# A nanobody against bacterial redox-active disulfide protein 2

The starting design was a 116-residue nanobody (VHH) that sat against the C-terminal strands and helix of its target, redox-active disulfide protein 2 from bacteria. Nothing was measured in the lab: the structures were predicted, and each effect was judged from the model's score for the interface.

Target sequence: MVIQVMGGGCSKCETLLENVKEAVAHTGKTAEIQYVTDFAIIAGKGIMSTPALVIDGKVVSSGRVLKTKEIESLLG

Starting design: QVQLVESGGGLVRTGGSLRLSCAASGSISDYYAMKWYRQAPGLQREWIATIISNGVTRYASSVEGRFTGSRENEETVYLYLNNLEPEDTAVYYCEVFDFDRDETYWGQGTQVTVSS

In silico complex, binder last:
Amino acid sequence: MVIQVMGGGCSKCETLLENVKEAVAHTGKTAEIQYVTDFAIIAGKGIMSTPALVIDGKVVSSGRVLKTKEIESLLG
Amino acid sequence: QVQLVESGGGLVRTGGSLRLSCAASGSISDYYAMKWYRQAPGLQREWIATIISNGVTRYASSVEGRFTGSRENEETVYLYLNNLEPEDTAVYYCEVFDFDRDETYWGQGTQVTVSS
């Protein structure tokens, strides 16, 4: 499972990244976590609001800082 | 308070298909995840699918390519079970996590039995 946090390095983006790390650790799932800041990649996925969360290539959230519990519900 | 009702389970032959539905009664916010789980006799409950209110779907590898989730409307989600095998025999449960309310709801389950 590949999890990508997308955003331009803002404090909201960093908070989402930390919450993703916590959710993965808490669930014990095997995941690669990537922090994507390249605007061309972000725009290419149709993401109009950062931070965004992408799981296995699918944009599951954008424009929200998901709480750890919310991320856990999305990891399956 | 939201109540979930699963339906569409039943007995089907190997290779057959079923459509499960999960209907919500009451108000769910615009941002939620509806999830399907199953529990076979003697096994732990297994996550199989997630349908997000924005239309995105994710599947467990054990069912990917055979099961398809779709959203009918704000209150109803379907799970299409295709190419069923005897190992798919289980009680199928629907769960909704409402992100804005931070609340979890679930149903009582619907039995799917696949005969060889």

Numbering runs sequentially along each chain and follows no antibody scheme. Residues belong to the binder unless marked as the target's.

In CDR1, Tyr31 hydrogen-bonded to target Ser61 and lay against target Arg64 and Leu66. In CDR2, Ile52 covered target Val60 and Leu74, while Arg58 bonded to the backbone of that leucine. In CDR3, Phe97 and Phe99 rested on the target helix, and Asp100 and Asp102 formed salt bridges with target Arg64 and Lys69, respectively.

## CDR1 and CDR2 at the target strands

Y31L+I52L+T104N ranked better than the start and became the running best. Leu31 gave up the tyrosine's contacts, Leu52 kept target Val60 but left target Leu74, and position 104 had no lasting contact before or after. Elsewhere, Tyr32 gained a hydrogen bond to the target backbone at Val60, as did Trp47 and Thr50 at target Gly76. These bonds may have outweighed the losses, though no single mutation could be credited.

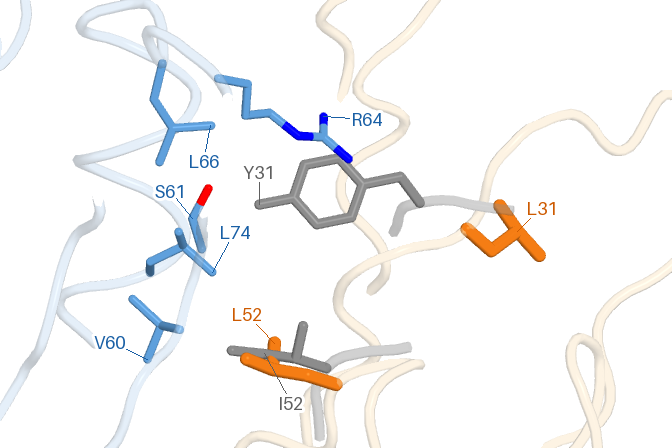
I52L and Y31L near target Val60, Ser61, Arg64, Leu66 and Leu74, with old side chains gray, new ones orange and target residues blue. Dashes in these pictures mark polar contacts in a single prediction; the text goes by what most predictions agree on, which may be fewer bonds.

## CDR3 and its neighbours along the target helix

F99V was predicted to be very harmful. Phe99 had lain against target Arg64 and Glu70, and with valine the model found no reliable placement for the binder. A short, branched side chain probably could not cover the surface that the ring had reached.

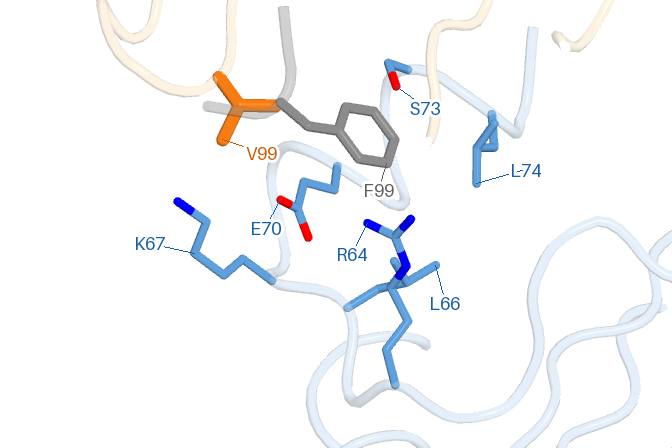
F99V laid onto the earlier pose, near target Arg64, Glu70 and Leu74.

Y32T+T50G+D102L ranked far worse, leaving the binding mode uncertain. It replaced Tyr32 and Thr50, which had bonded to the target backbone, and removed the charge of Asp102, then paired with target Lys67. Any of these polar losses could have mattered.

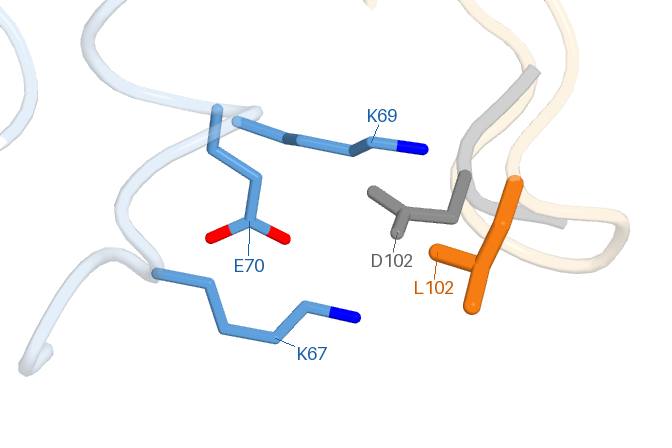
D102L overlaid on the earlier pose beside target Lys67, Lys69 and Glu70.

F99Y was predicted to be helpful and was carried forward. Tyrosine adds a hydroxyl to the ring, and Tyr99 hydrogen-bonded to target Ser73 and the backbone of target Lys69 while resting on target Lys69 and Glu70. The binder also shifted: Thr50 settled onto target Ser73 and Leu74, while Tyr32, Lys35 and Trp47 lost their bonds to the target backbone. The gain may have come from the new seating as much as from the hydroxyl.

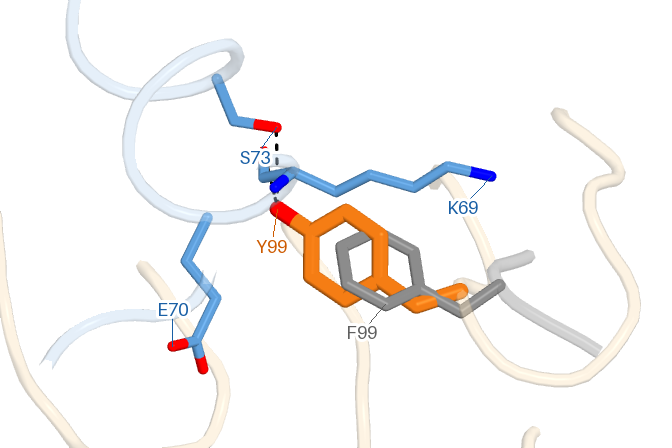
F99Y with target Lys69, Glu70 and Ser73, the old binder laid onto the new pose.

By the score, L31Y+R58Y+Y99T was far inferior to this new running best. No dependable complex emerged. Threonine lacked the reach of Tyr99, and tyrosine replaced an Arg58 that had fitted against target Ile55 and Leu74. Leu31 had only grazed the target, but its share could not be separated out.

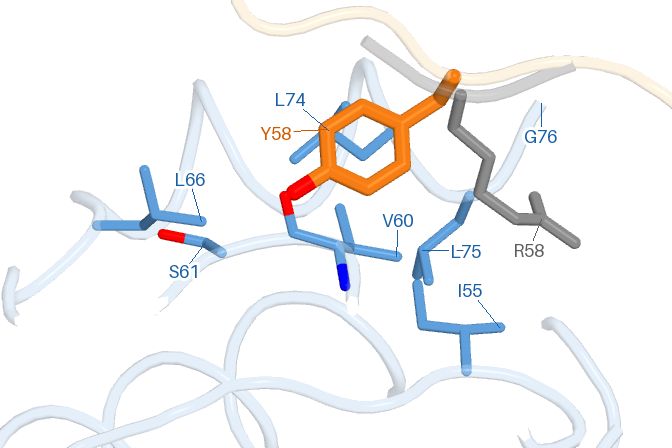
R58Y placed on the earlier pose, near target Ile55, Val60 and Leu74.

Y99W ranked worse. Tryptophan kept a hydrogen bond to target Ser73 but left target Lys69, spreading over target Arg64, Leu66, Glu70 and Leu74. The binder moved, restoring the bonds from Tyr32 and Lys35 and taking Thr50 off the helix. The larger ring seemed to impose a less favorable seating despite its broad contact.

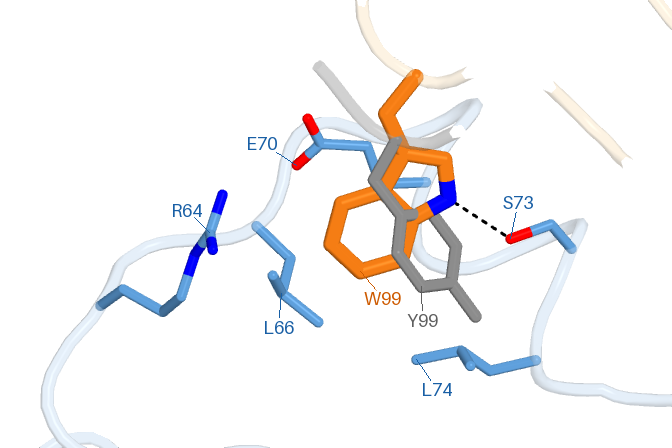
Y99W with target Arg64, Leu66, Glu70, Ser73 and Leu74, the old binder laid onto the new pose.

## CDR2 and the surrounding loops

N54Y was predicted to be very damaging. Asn54 had hydrogen-bonded to target Glu70 and, through its backbone, to target Arg64. Tyrosine lay on target Val60 and Ser61 instead, and neighbouring Leu52 and Val56 lost contacts too. A compact polar side chain apparently suited this charged spot better than a bulky ring.

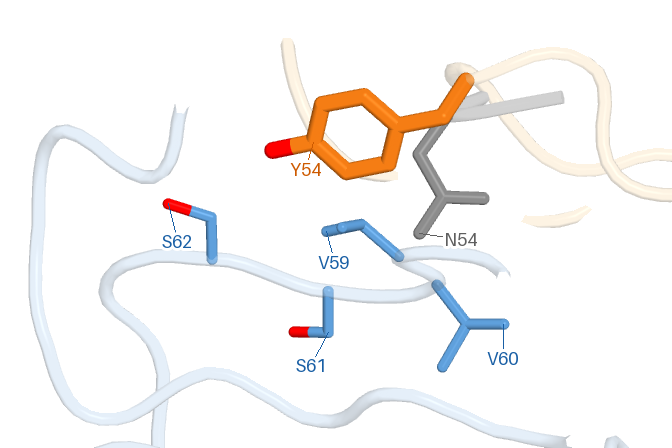
N54Y beside target Val60 and Ser61, with the old binder laid onto the new pose.

T50N+R58S+Y99I ranked far below the running best, and the model could not settle on a pose. The replaced residues had together held the target helix from Lys69 to Leu74, so the design may have loosened several supports at once.

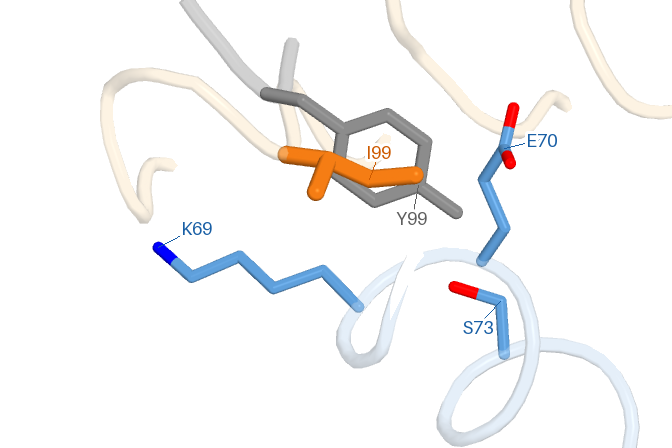
Y99I superimposed on the earlier pose with target Lys69, Glu70 and Ser73.

On its own, L31I was predicted to be very harmful. Leu31 had only brushed target Lys67 and Glu70, yet its isomer left the binder without a reliable placement. The contacts did not explain this, although branching next to the backbone can alter a loop's shape.

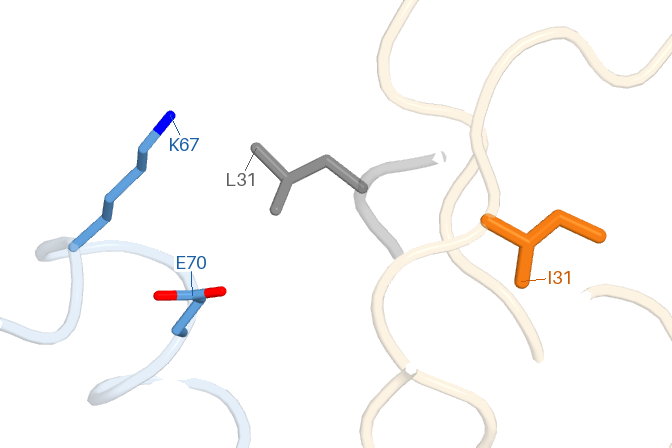
L31I laid onto the earlier pose near target Lys67 and Glu70.

L52Q+R58N+Y99V was far inferior by the score and gave no convincing complex. It put a polar amide where Leu52 had met target Glu70 and Leu74, shortened residue 58 and removed the ring at 99. Valine at 99 had already been damaging alone, which made it a plausible contributor.

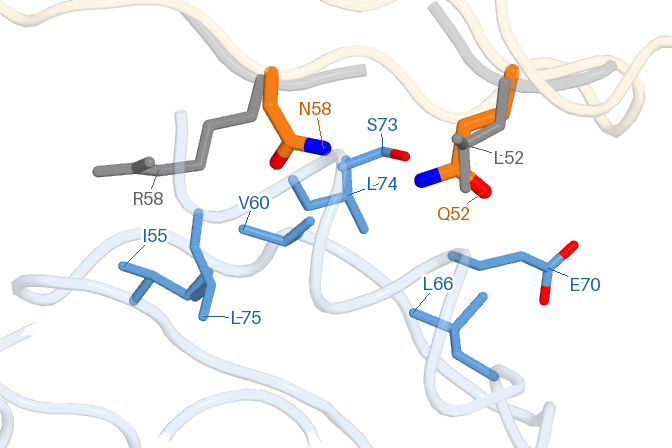
R58N and L52Q on the earlier pose, with target Ile55, Glu70 and Leu74.

L52I+N54D+Y99F ranked far worse. Ile52 kept the leucine's contacts, and Phe99 stayed on target Lys69 and Glu70 without the tyrosine's hydrogen bonds. Asp54 gained a salt bridge to target Arg64, but put a negative charge beside target Glu70, with which asparagine had formed a hydrogen bond. Repulsion there was a likely cost, though it was not tested alone.

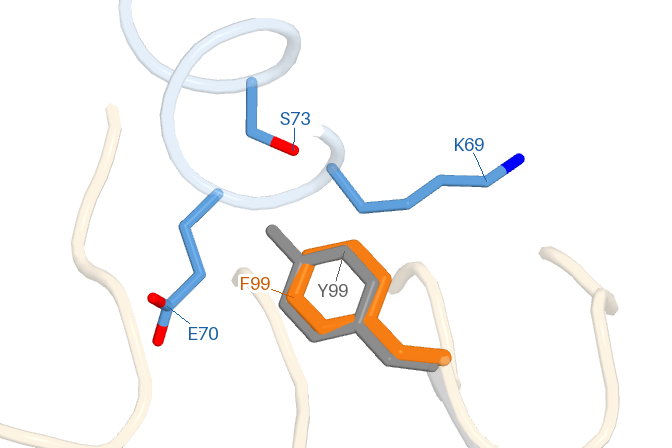
Y99F beside target Lys69, Glu70 and Ser73.

## The rim around target Lys69

D102S was predicted to be highly damaging. It removed the salt bridge from Asp102 to target Lys69, and the pose became uncertain, suggesting that this running best relied on the charge pair.

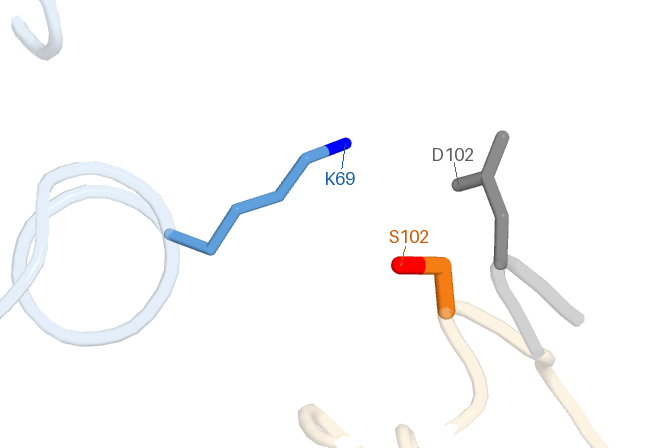
D102S next to target Lys69.

L31G+F97S+Y99F was predicted to be advantageous, and all three mutations entered the running best. Leu31 and Phe97 had made only glancing contact, and their small replacements made none that persisted. Phe99 stayed against target Lys69 and Glu70, with its own backbone bonding to the lysine. Trimming marginal bulk may have let the loops settle, but the contacts gave no clear cause. The tyrosine hydroxyl was evidently dispensable in this setting.

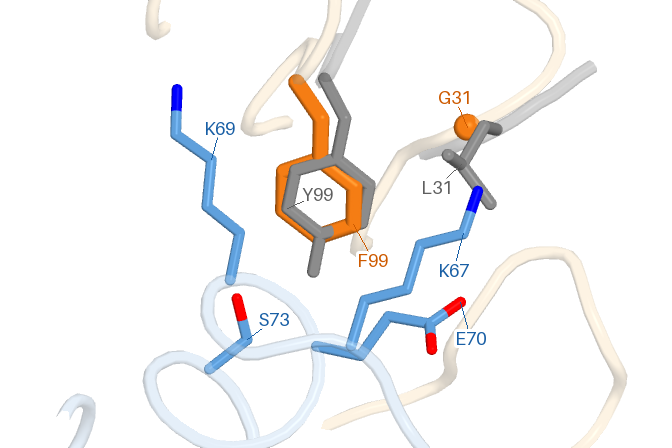
Y99F and L31G with target Lys67, Lys69, Glu70 and Ser73.

Made again on the new running best, D102S was predicted to be tolerated, ranking about the same, and was not kept. Serine formed a hydrogen bond to target Lys69 in place of the salt bridge. The cost of the same mutation thus depended on the residues around it.

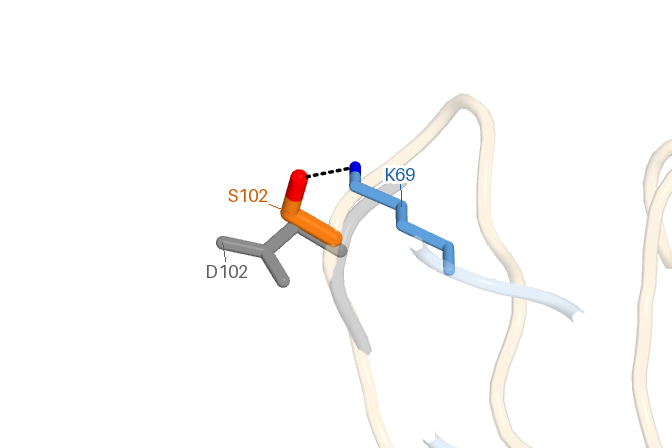
D102S and target Lys69.

## The patch around target Leu74

T50N+L52S+F99H ranked far worse, with no trustworthy pose. Thr50 and Leu52 had both lain against target Leu74, and Phe99 against the same helix. More polar replacements probably covered this surface poorly, although their effects were inseparable.

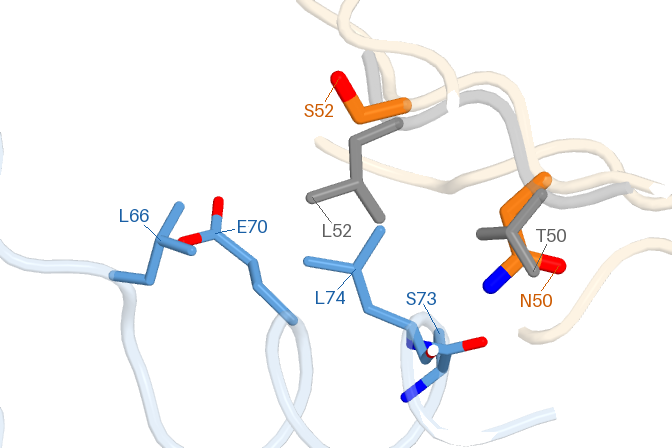
T50N and L52S overlaid on the earlier pose near target Leu66, Glu70, Ser73 and Leu74.

The combination L52I+N54H+R58Y was predicted to be very harmful, and the binder could not be placed with confidence. Asn54 had bonded to target Glu70, while Arg58 had by now added a salt bridge with target Asp56 to its other contacts. Tyrosine could not supply that charge, and histidine may have fitted poorly at 54.

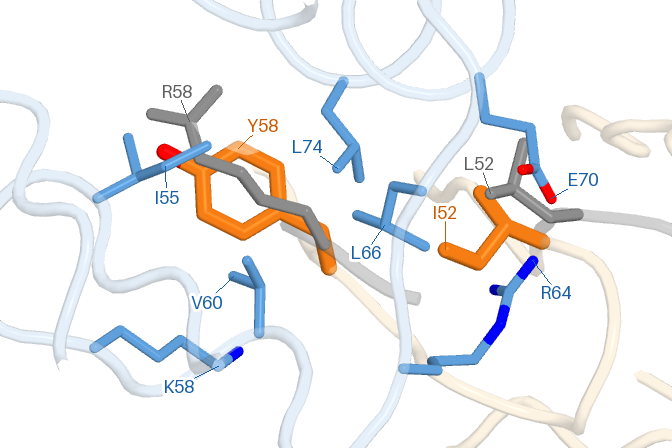
R58Y and L52I among target Ile55, Val60, Glu70 and Leu74.

L52V+F99N+D102I was far inferior by the score. Val52 still touched target Glu70 and Leu74, and Asn54 gained a hydrogen bond to target Arg64. However, Asn99 no longer reached target Glu70 or bonded to target Lys69, and Ile102 lost the salt bridge. The contacts pointed to CDR3 as the likelier source of the drop.

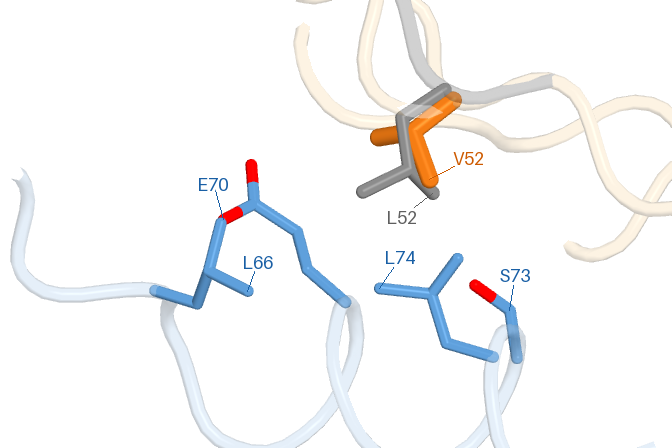
L52V with target Leu66, Glu70, Ser73 and Leu74.

## The whole interface

The best design overall came from L31G+F97S+Y99F. It ranked far better than the start and had a confidently predicted interface. Its net changes were Y31G+I52L+F97S+T104N, since position 99 had returned to phenylalanine.

Final design: QVQLVESGGGLVRTGGSLRLSCAASGSISDGYAMKWYRQAPGLQREWIATILSNGVTRYASSVEGRFTGSRENEETVYLYLNNLEPEDTAVYYCEVSDFDRDENYWGQGTQVTVSS

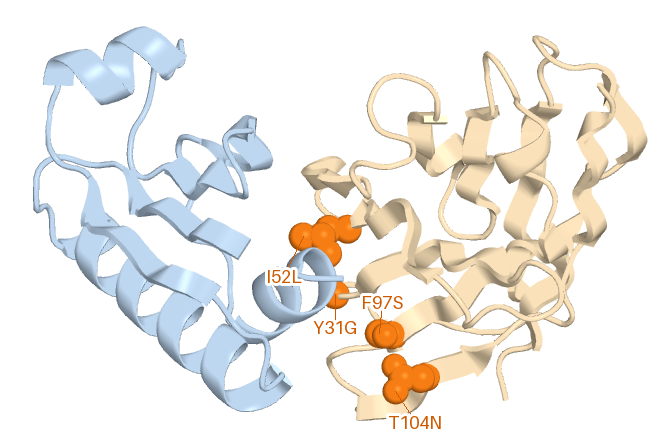
The final complex, with the target pale blue, the binder pale orange and side chains that differ from the start as orange spheres.

The predictions favored a binder that surrounded target Leu74 with CDR2: a small hydroxyl-bearing Thr50, aliphatic Leu52 and Val56, and a long, positive Arg58 that also reached target Asp56. Support for these came from contacts and, except for the unmutated Val56, from combined mutations. Between target Arg64 and Glu70, the preferred residue was the small, neutral Asn54. From the framework, Trp47 rested on target Gly76 and Glu64 paired with target Lys58.

Against target Lys69 and Glu70, the predictions favored phenylalanine or tyrosine at 99, with aspartate at 102 to pair with the lysine. Serine was an adequate substitute at 102 only in the final background, where small residues at 31 and 97 made no steady contact. The changes to avoid were a non-aromatic side chain or tryptophan at 99, a bulky ring or probably a negative charge at 54, isoleucine at 31, and replacing several of the main contact residues at once.